# Shaping a nanobody against a DUF503 protein

The target, a DUF503 domain-containing protein from Bacillales: MMASVRCELFIYEAQSLKDKRSVLQSVLRKVRQRCNVSAAETGYQQTWQRAELSLCAVAASKKSAEAELLRALAIIDQAEAAERTLTNWEWA

The starting binder, a nanobody: EVQLVESGGGLVQTGDSLRLSCAASGSTSGARYMAWFRQAPGKQRELVARVRTDGSARYADFAKVRFTISRDTAKQTVYLQMSSLRPEDTAVYYCAVIFFIGDYWGQGTQVTVSS

This is the structural model for those sequences.
């Protein structure tokens, strides 16, 4: 069973792509360490203050896959340097 | 469960100021933040500014100098004070309330800045 979510982050303090990537790598590292998910930046790669992240989880049940994604979103929302703005759920 | 009504948009001249208001009906308790977004014709919706329940505000770079977001918790209202308006600010401005899961959007108010 698979579940996926796309979300946008706004990175308030970014003054370069390097600054943005530093923030995103910190967030993605925490998500990957604490959740059984695959995650990547999938949009706005050339924009300093904006990113799209795509996350996918596989589990024995749909409910369990969704629970992993919800845990990942909670970790993302703890980031001080970024704010999750738009979130869209997708089903495979 | 939350309804949002934007007001204060209109046609203005370059250099003018304009104050947008967004009144929320229903409970905003537990919201992560309230925000203004905008969407110009043919462009994607973009964040303008957001304000958290503790009053802390953050801005997109284009808005930092010219715009101010504020919140009146008692009235459940969020404001966007816009100054030194430019034709590039022409867009539909949307108010939003963002929760951990789910978000609520107003229908938008048009701002048009002529040269």

The target site spans a helix (L70, L73, A74, D77), strands (F10, R50, E83 through W89) and loops (Y12, A14, Y44, Q49). Numbering is sequential along each chain, with no antibody scheme.

Every structure and effect on binding here comes from computation, not experiment. Each design swaps binder residues in the parent, the best design so far, and is compared with it.

## 1. Y33F+R50L+R58I

What happens when CDR1 loses a hydroxyl and CDR2 loses two charges?

Result: Predicted binding is improved, and this becomes the parent. Binder F33 gives up a hydrogen bond to the target's R84 backbone but packs on T85 as well as E83. L50 keeps only packing on target E83, losing a salt bridge there and a hydrogen bond to Y12. I58 trades a salt bridge with target E13 for contact with F10, alongside Y12. Nonpolar packing seems to suit this patch, though no single swap can take the credit.

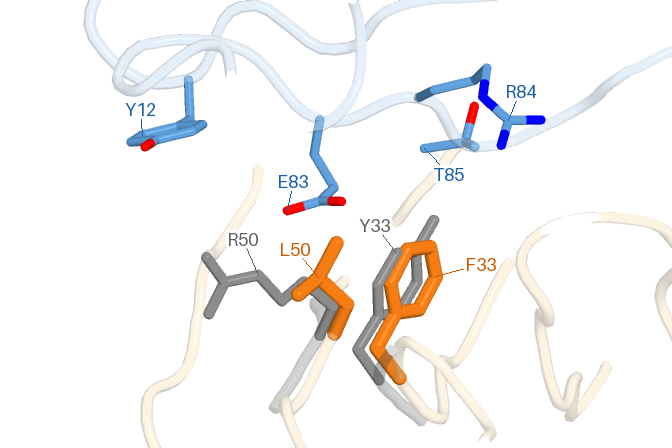
Y33F and R50L near target Y12, E83, R84 and T85, with old side chains gray, new ones orange and target residues blue. Throughout, dashed lines are the polar contacts of just the one model drawn; only those that persist from model to model count as bonds in the text.

## 2. F33Y+I98A+F100L

What if the hydroxyl returns while two CDR3 side chains shrink?

Result: The combination is predicted to be neutral, so the parent stays. Binder Y33 exchanges packing on target T85 for the R84 backbone bond, and A98 loses only a marginal contact. L100 still meets the target helix at L73 and A74, but misses L70. Gains and losses elsewhere may cancel.

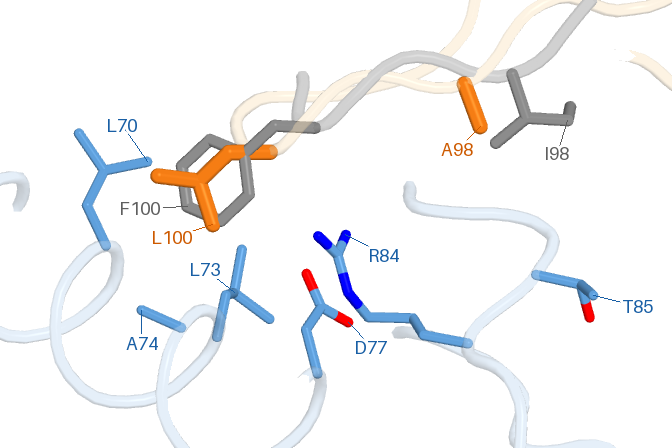
F100L and I98A with target L70, L73, A74 and T85.

## 3. Y59F+I101L

Do conservative swaps in CDR2 and CDR3 register?

Result: Predicted binding is essentially unchanged, and neither is kept. Binder position 59 only grazes the target with either ring. L101 packs on target L70 and W89 just as isoleucine does, suggesting that this hydrophobic spot accepts either shape.

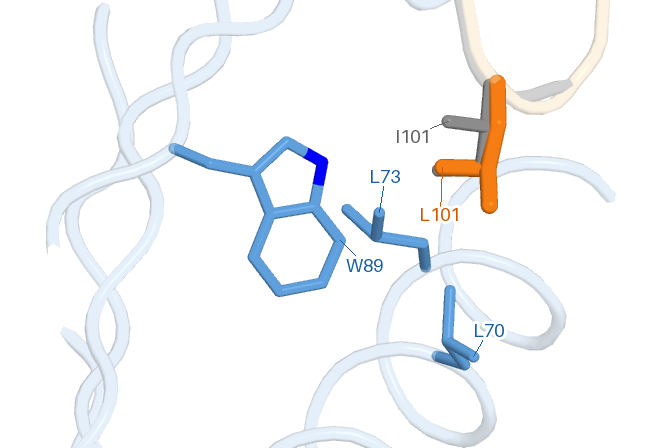
I101L beside target L70, L73 and W89.

## 4. F33H+Y59H

How does histidine fare in place of two aromatic residues?

Result: The pair is predicted to diminish binding and is dropped. Binder H33 bonds to the target's R84 backbone but leaves T85, while H59 remains peripheral. The smaller, more polar ring at 33 is the likelier cause.

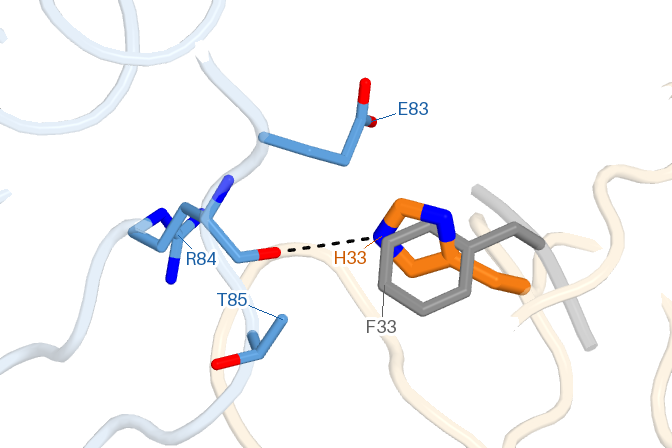
F33H beside target E83, R84 and T85.

## 5. R52F

What follows when a CDR2 arginine becomes aromatic?

Result: This swap is computed to be strongly unfavorable. The binder's salt bridge from R52 to target E83 disappears, and the nanobody adopts a different pose, with F52 against target K63. That charge pair may help hold the original orientation. The parent stays.

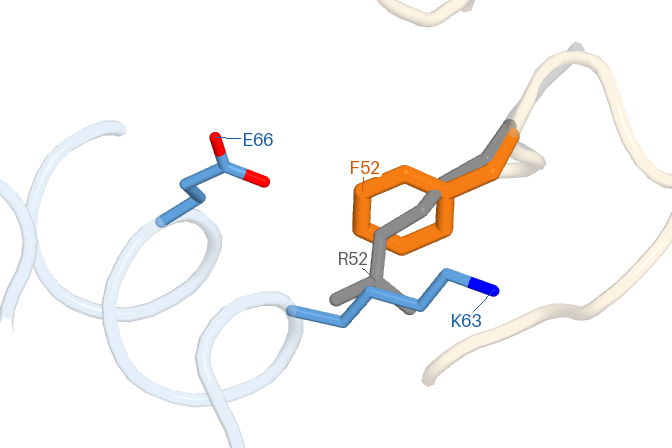
R52F near target K63 and E66, with the old binder laid onto the new pose.

## 6. R32K+F33I

What do lysine and isoleucine do in CDR1?

Result: Predicted binding is reduced, so both are discarded. Binder R32 forms salt bridges with target D77 and E83, whereas K32 keeps only the one to E83, perhaps because lysine lacks arginine's broad charged tip. I33 also loses target T85. Either change could be responsible.

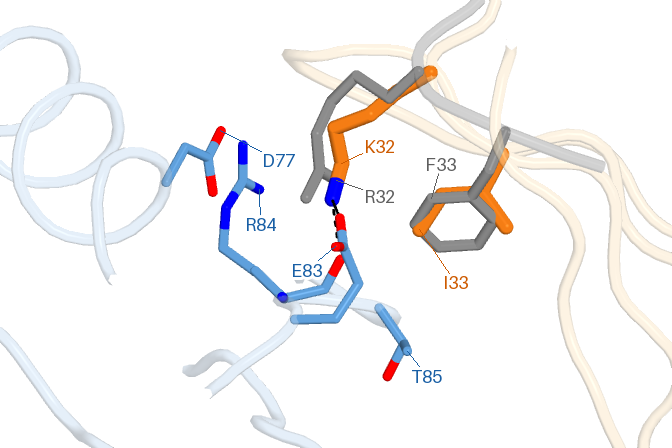
R32K and F33I with target D77, E83, R84 and T85.

## 7. I58L+Y59I

Does the choice of hydrophobic residues matter at these CDR2 neighbors?

Result: The swaps are predicted to be harmless, without displacing the parent. Binder L58 covers the same target rings as isoleucine, F10 and Y12, and I59 hardly reaches the target.

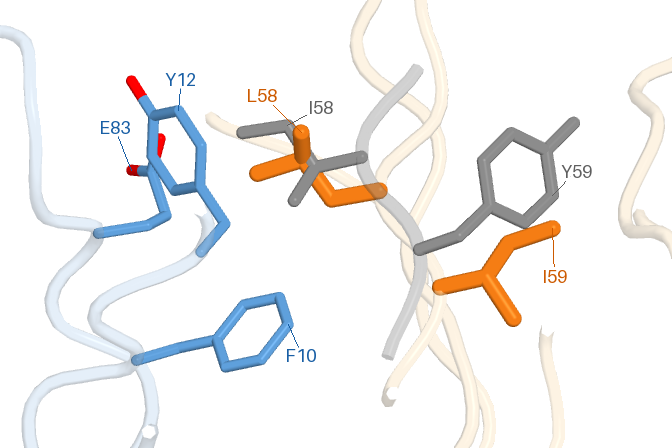
I58L and Y59I with target F10, Y12 and E83.

## 8. F33L+R52Q+I58S

What comes of three smaller side chains across CDR1 and CDR2?

Result: The trio is predicted to be highly deleterious and is set aside. Binder Q52 hydrogen-bonds to target Y12 and E83 but, being uncharged, cannot form the salt bridge. L33 loses target T85, and S58 loses F10. The blame cannot be apportioned.

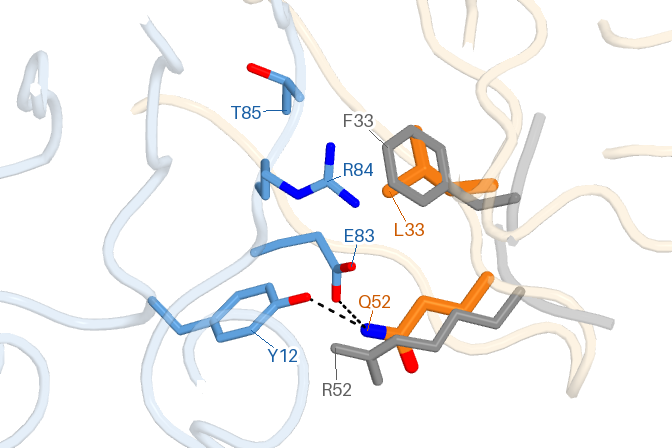
F33L and R52Q near target Y12, E83, R84 and T85.

## 9. Y59R+D103Y

What if CDR2 trades a tyrosine for a charge, and CDR3 a charge for a tyrosine?

Result: Together they are predicted to boost binding, giving a new parent. Binder D103 only brushes target L86, but Y103 packs on L86 and N88 and hydrogen-bonds to N88. Binder I98 and I101 gain packing too. Since R59 scarcely touches the target, the ring lying along the strand is the more plausible contributor.

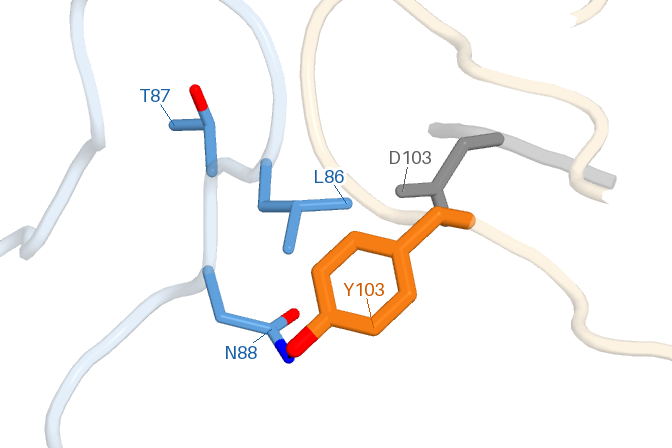
D103Y beside target L86, T87 and N88.

## 10. F33Y+I58V+R59K

How do three close chemical relatives perform in CDR1 and CDR2?

Result: They are predicted to be harmful, and the parent stands. All three retain their contacts, and binder Y33 even adds the bond to the target's R84 backbone. Binder I98 slips off target L86, but the contacts offer no clear explanation.

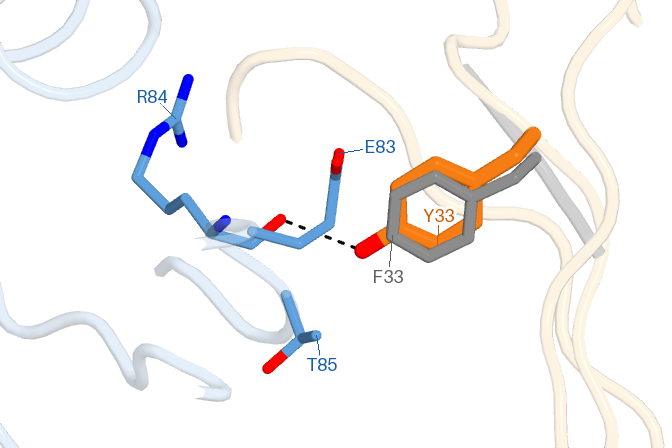
F33Y with target E83, R84 and T85.

## 11. F33H+L50H+Y103V

What is the effect of two histidines and a valine, one swap in each CDR?

Result: Predicted binding is sharply reduced, and nothing carries forward. Binder H33 gains a hydrogen bond to target E83 but loses T85, while H50 still packs on E83. V103 makes no lasting contact, and neighboring CDR3 packing thins. Valine is probably too short to replace tyrosine, though the histidines may contribute.

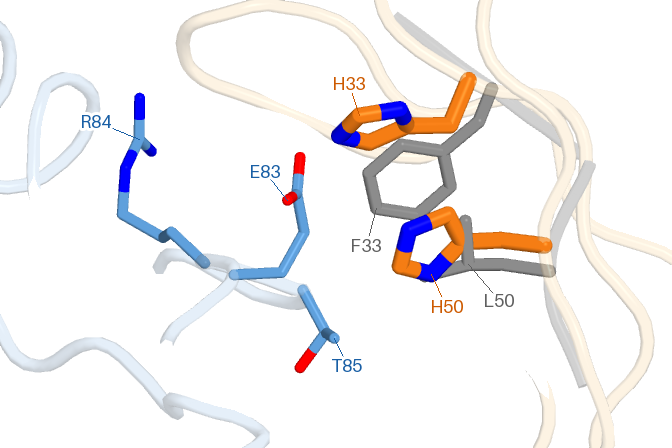
F33H and L50H near target E83, R84 and T85.

## 12. L50R+I58Q

What if CDR2 regains its arginine at 50 and takes glutamine at 58?

Result: The pair is computed to be very unfavorable and is dropped. The complex cannot be modelled with confidence, so new contacts are unknown. Losing nonpolar packing on target F10, Y12 and E83 is a possible cause.

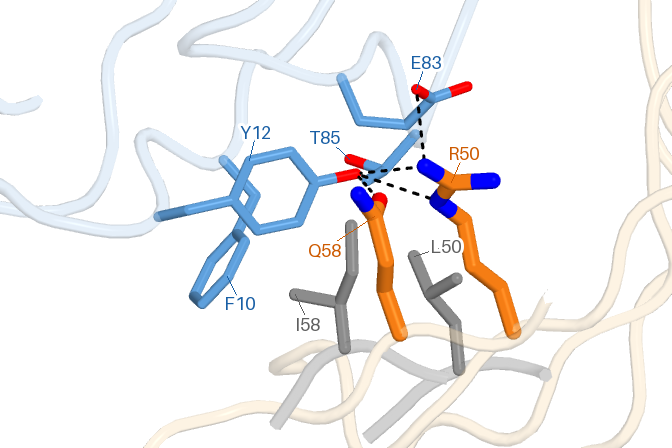
L50R and I58Q with target F10, Y12, E83 and T85.

## 13. G102A

What does one added methyl group do in CDR3?

Result: It is predicted to be beneficial, and this design becomes the parent. The contacts do not explain why: binder G102 has a backbone hydrogen bond with target T87, A102 has no stable contact, and I98 and I101 lose some packing. Alanine might restrain the loop, but that is conjecture.

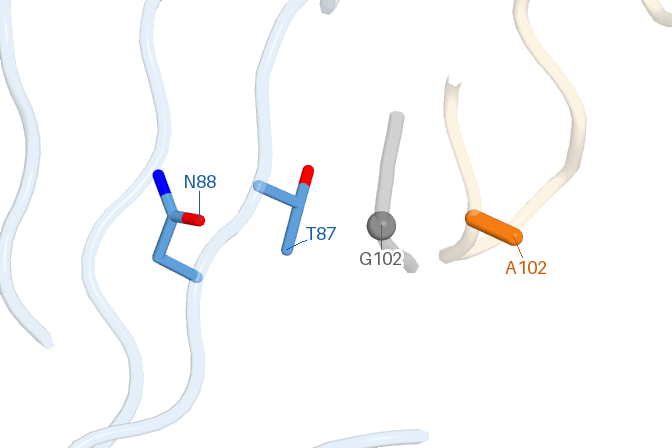
G102A beside target T87 and N88.

## 14. R32L+F100Y+I101V

How does the interface respond to leucine in CDR1 with two modest CDR3 swaps?

Result: The set is predicted to diminish binding greatly and is discarded. Binder L32 loses touch with the target, forfeiting the salt bridges to D77 and E83. Y100 bonds to the target's A74 backbone but gives up its packing, and V101 no longer reaches L70. Both charge pairing and helix coverage suffer, so no one swap is singled out.

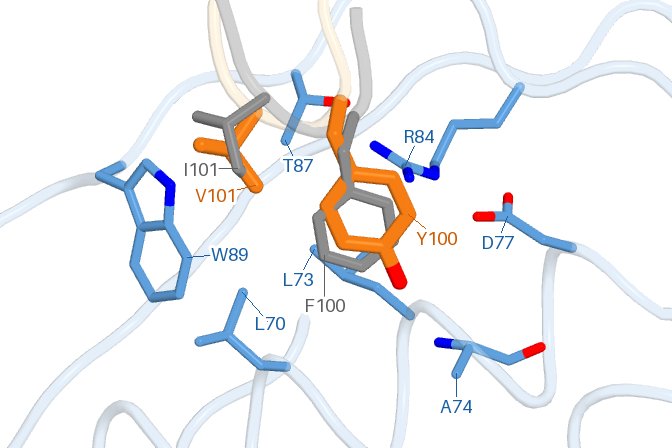
F100Y and I101V with target L70, L73, A74, R84 and W89.

## 15. R52T

How does a small polar residue do at this CDR2 position?

Result: Threonine is predicted to be severely deleterious, so arginine stays. Binder T52 holds no target contact, and the salt bridge to E83 is gone. As with phenylalanine and glutamine, the likely problem is the missing long, positive side chain.

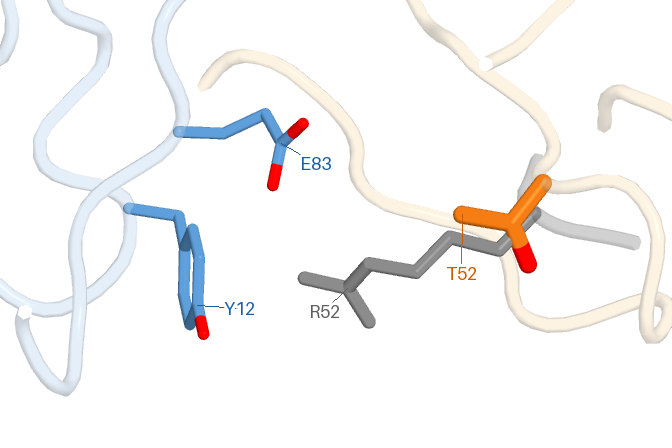
R52T near target Y12 and E83.

## 16. F33W

What about a larger ring in CDR1?

Result: On its own, this swap is predicted to be very harmful, and it is not kept. Binder W33 packs on target E83 but loses T85. The bulkier ring presumably sits less well against the strand than phenylalanine.

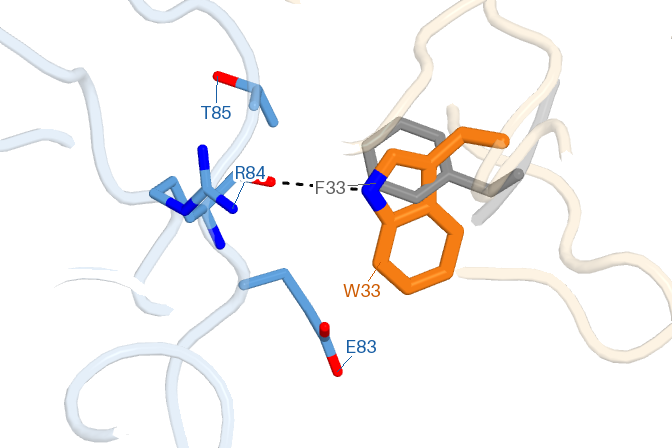
F33W beside target E83, R84 and T85.

## 17. I58L+I101G

What happens with leucine in CDR2 and glycine in CDR3?

Result: The pair is computed to be unfavorable, leaving the parent in place. Binder L58 preserves its contacts, as in design 7. G101 makes a backbone hydrogen bond to target W89 but has no side chain to pack on W89 or L70, making it the likelier source of the loss.

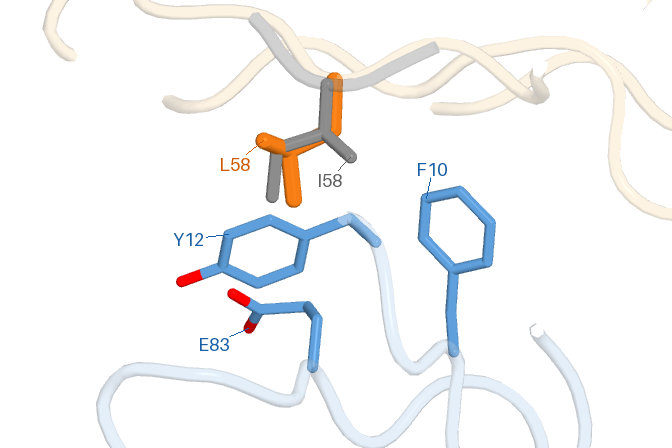
I58L with target F10, Y12 and E83.

## 18. R59Q

Does the charge at this CDR2 position matter?

Result: Removing it is predicted to be neutral, and the parent stays. Both side chains merely skim the target, although binder K64 loses its bond to the target's Y12 backbone. This supports the inference that D103Y drives the gain in design 9.

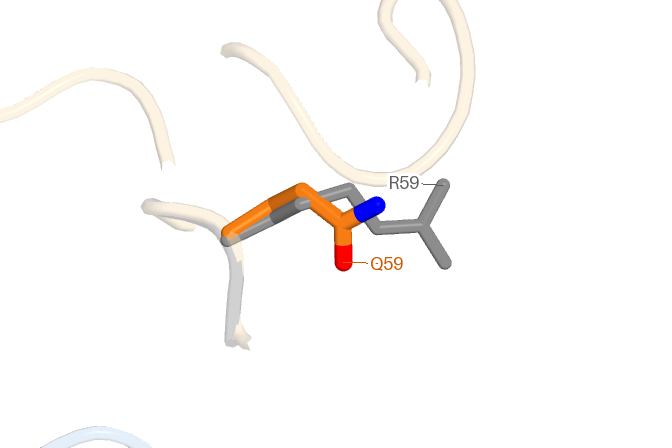
R59Q, with no target residue close enough to be drawn.

## What this target wants

The best is design 13, carrying Y33F+R50L+R58I+Y59R+G102A+D103Y. Its interface is modelled with confidence, and predicted binding is greatly improved over the start.

Its sequence: EVQLVESGGGLVQTGDSLRLSCAASGSTSGARFMAWFRQAPGKQRELVALVRTDGSAIRADFAKVRFTISRDTAKQTVYLQMSSLRPEDTAVYYCAVIFFIAYYWGQGTQVTVSS

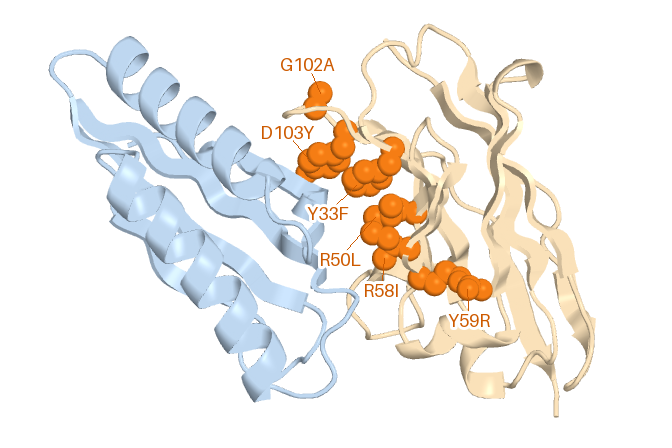
The whole final complex, with the target pale blue, the binder pale orange and side chains that differ from the start as orange spheres.

The predictions favor arginines facing the target's acids: binder R52 at E83 and, on evidence from combined swaps, R32 at D77 and E83. Nearby they favor nonpolar packing, with binder F33 on target E83 and T85, L50 on E83, and isoleucine or leucine at 58 on F10 and Y12.

In CDR3, they favor sizable hydrophobic side chains at 100 and 101 against the target's helix and W89, alanine over glycine at 102, and tyrosine at 103 against target L86 and N88. Binder position 59 appears tolerant, and framework residues such as L47, D61 and W105 make contacts but are untested.

The predictions argue most clearly against replacing binder R52 or putting tryptophan at 33. Less directly, they discourage polar residues at 50 and 58, shrinking 101 or 103, and giving up packing for an extra hydrogen bond.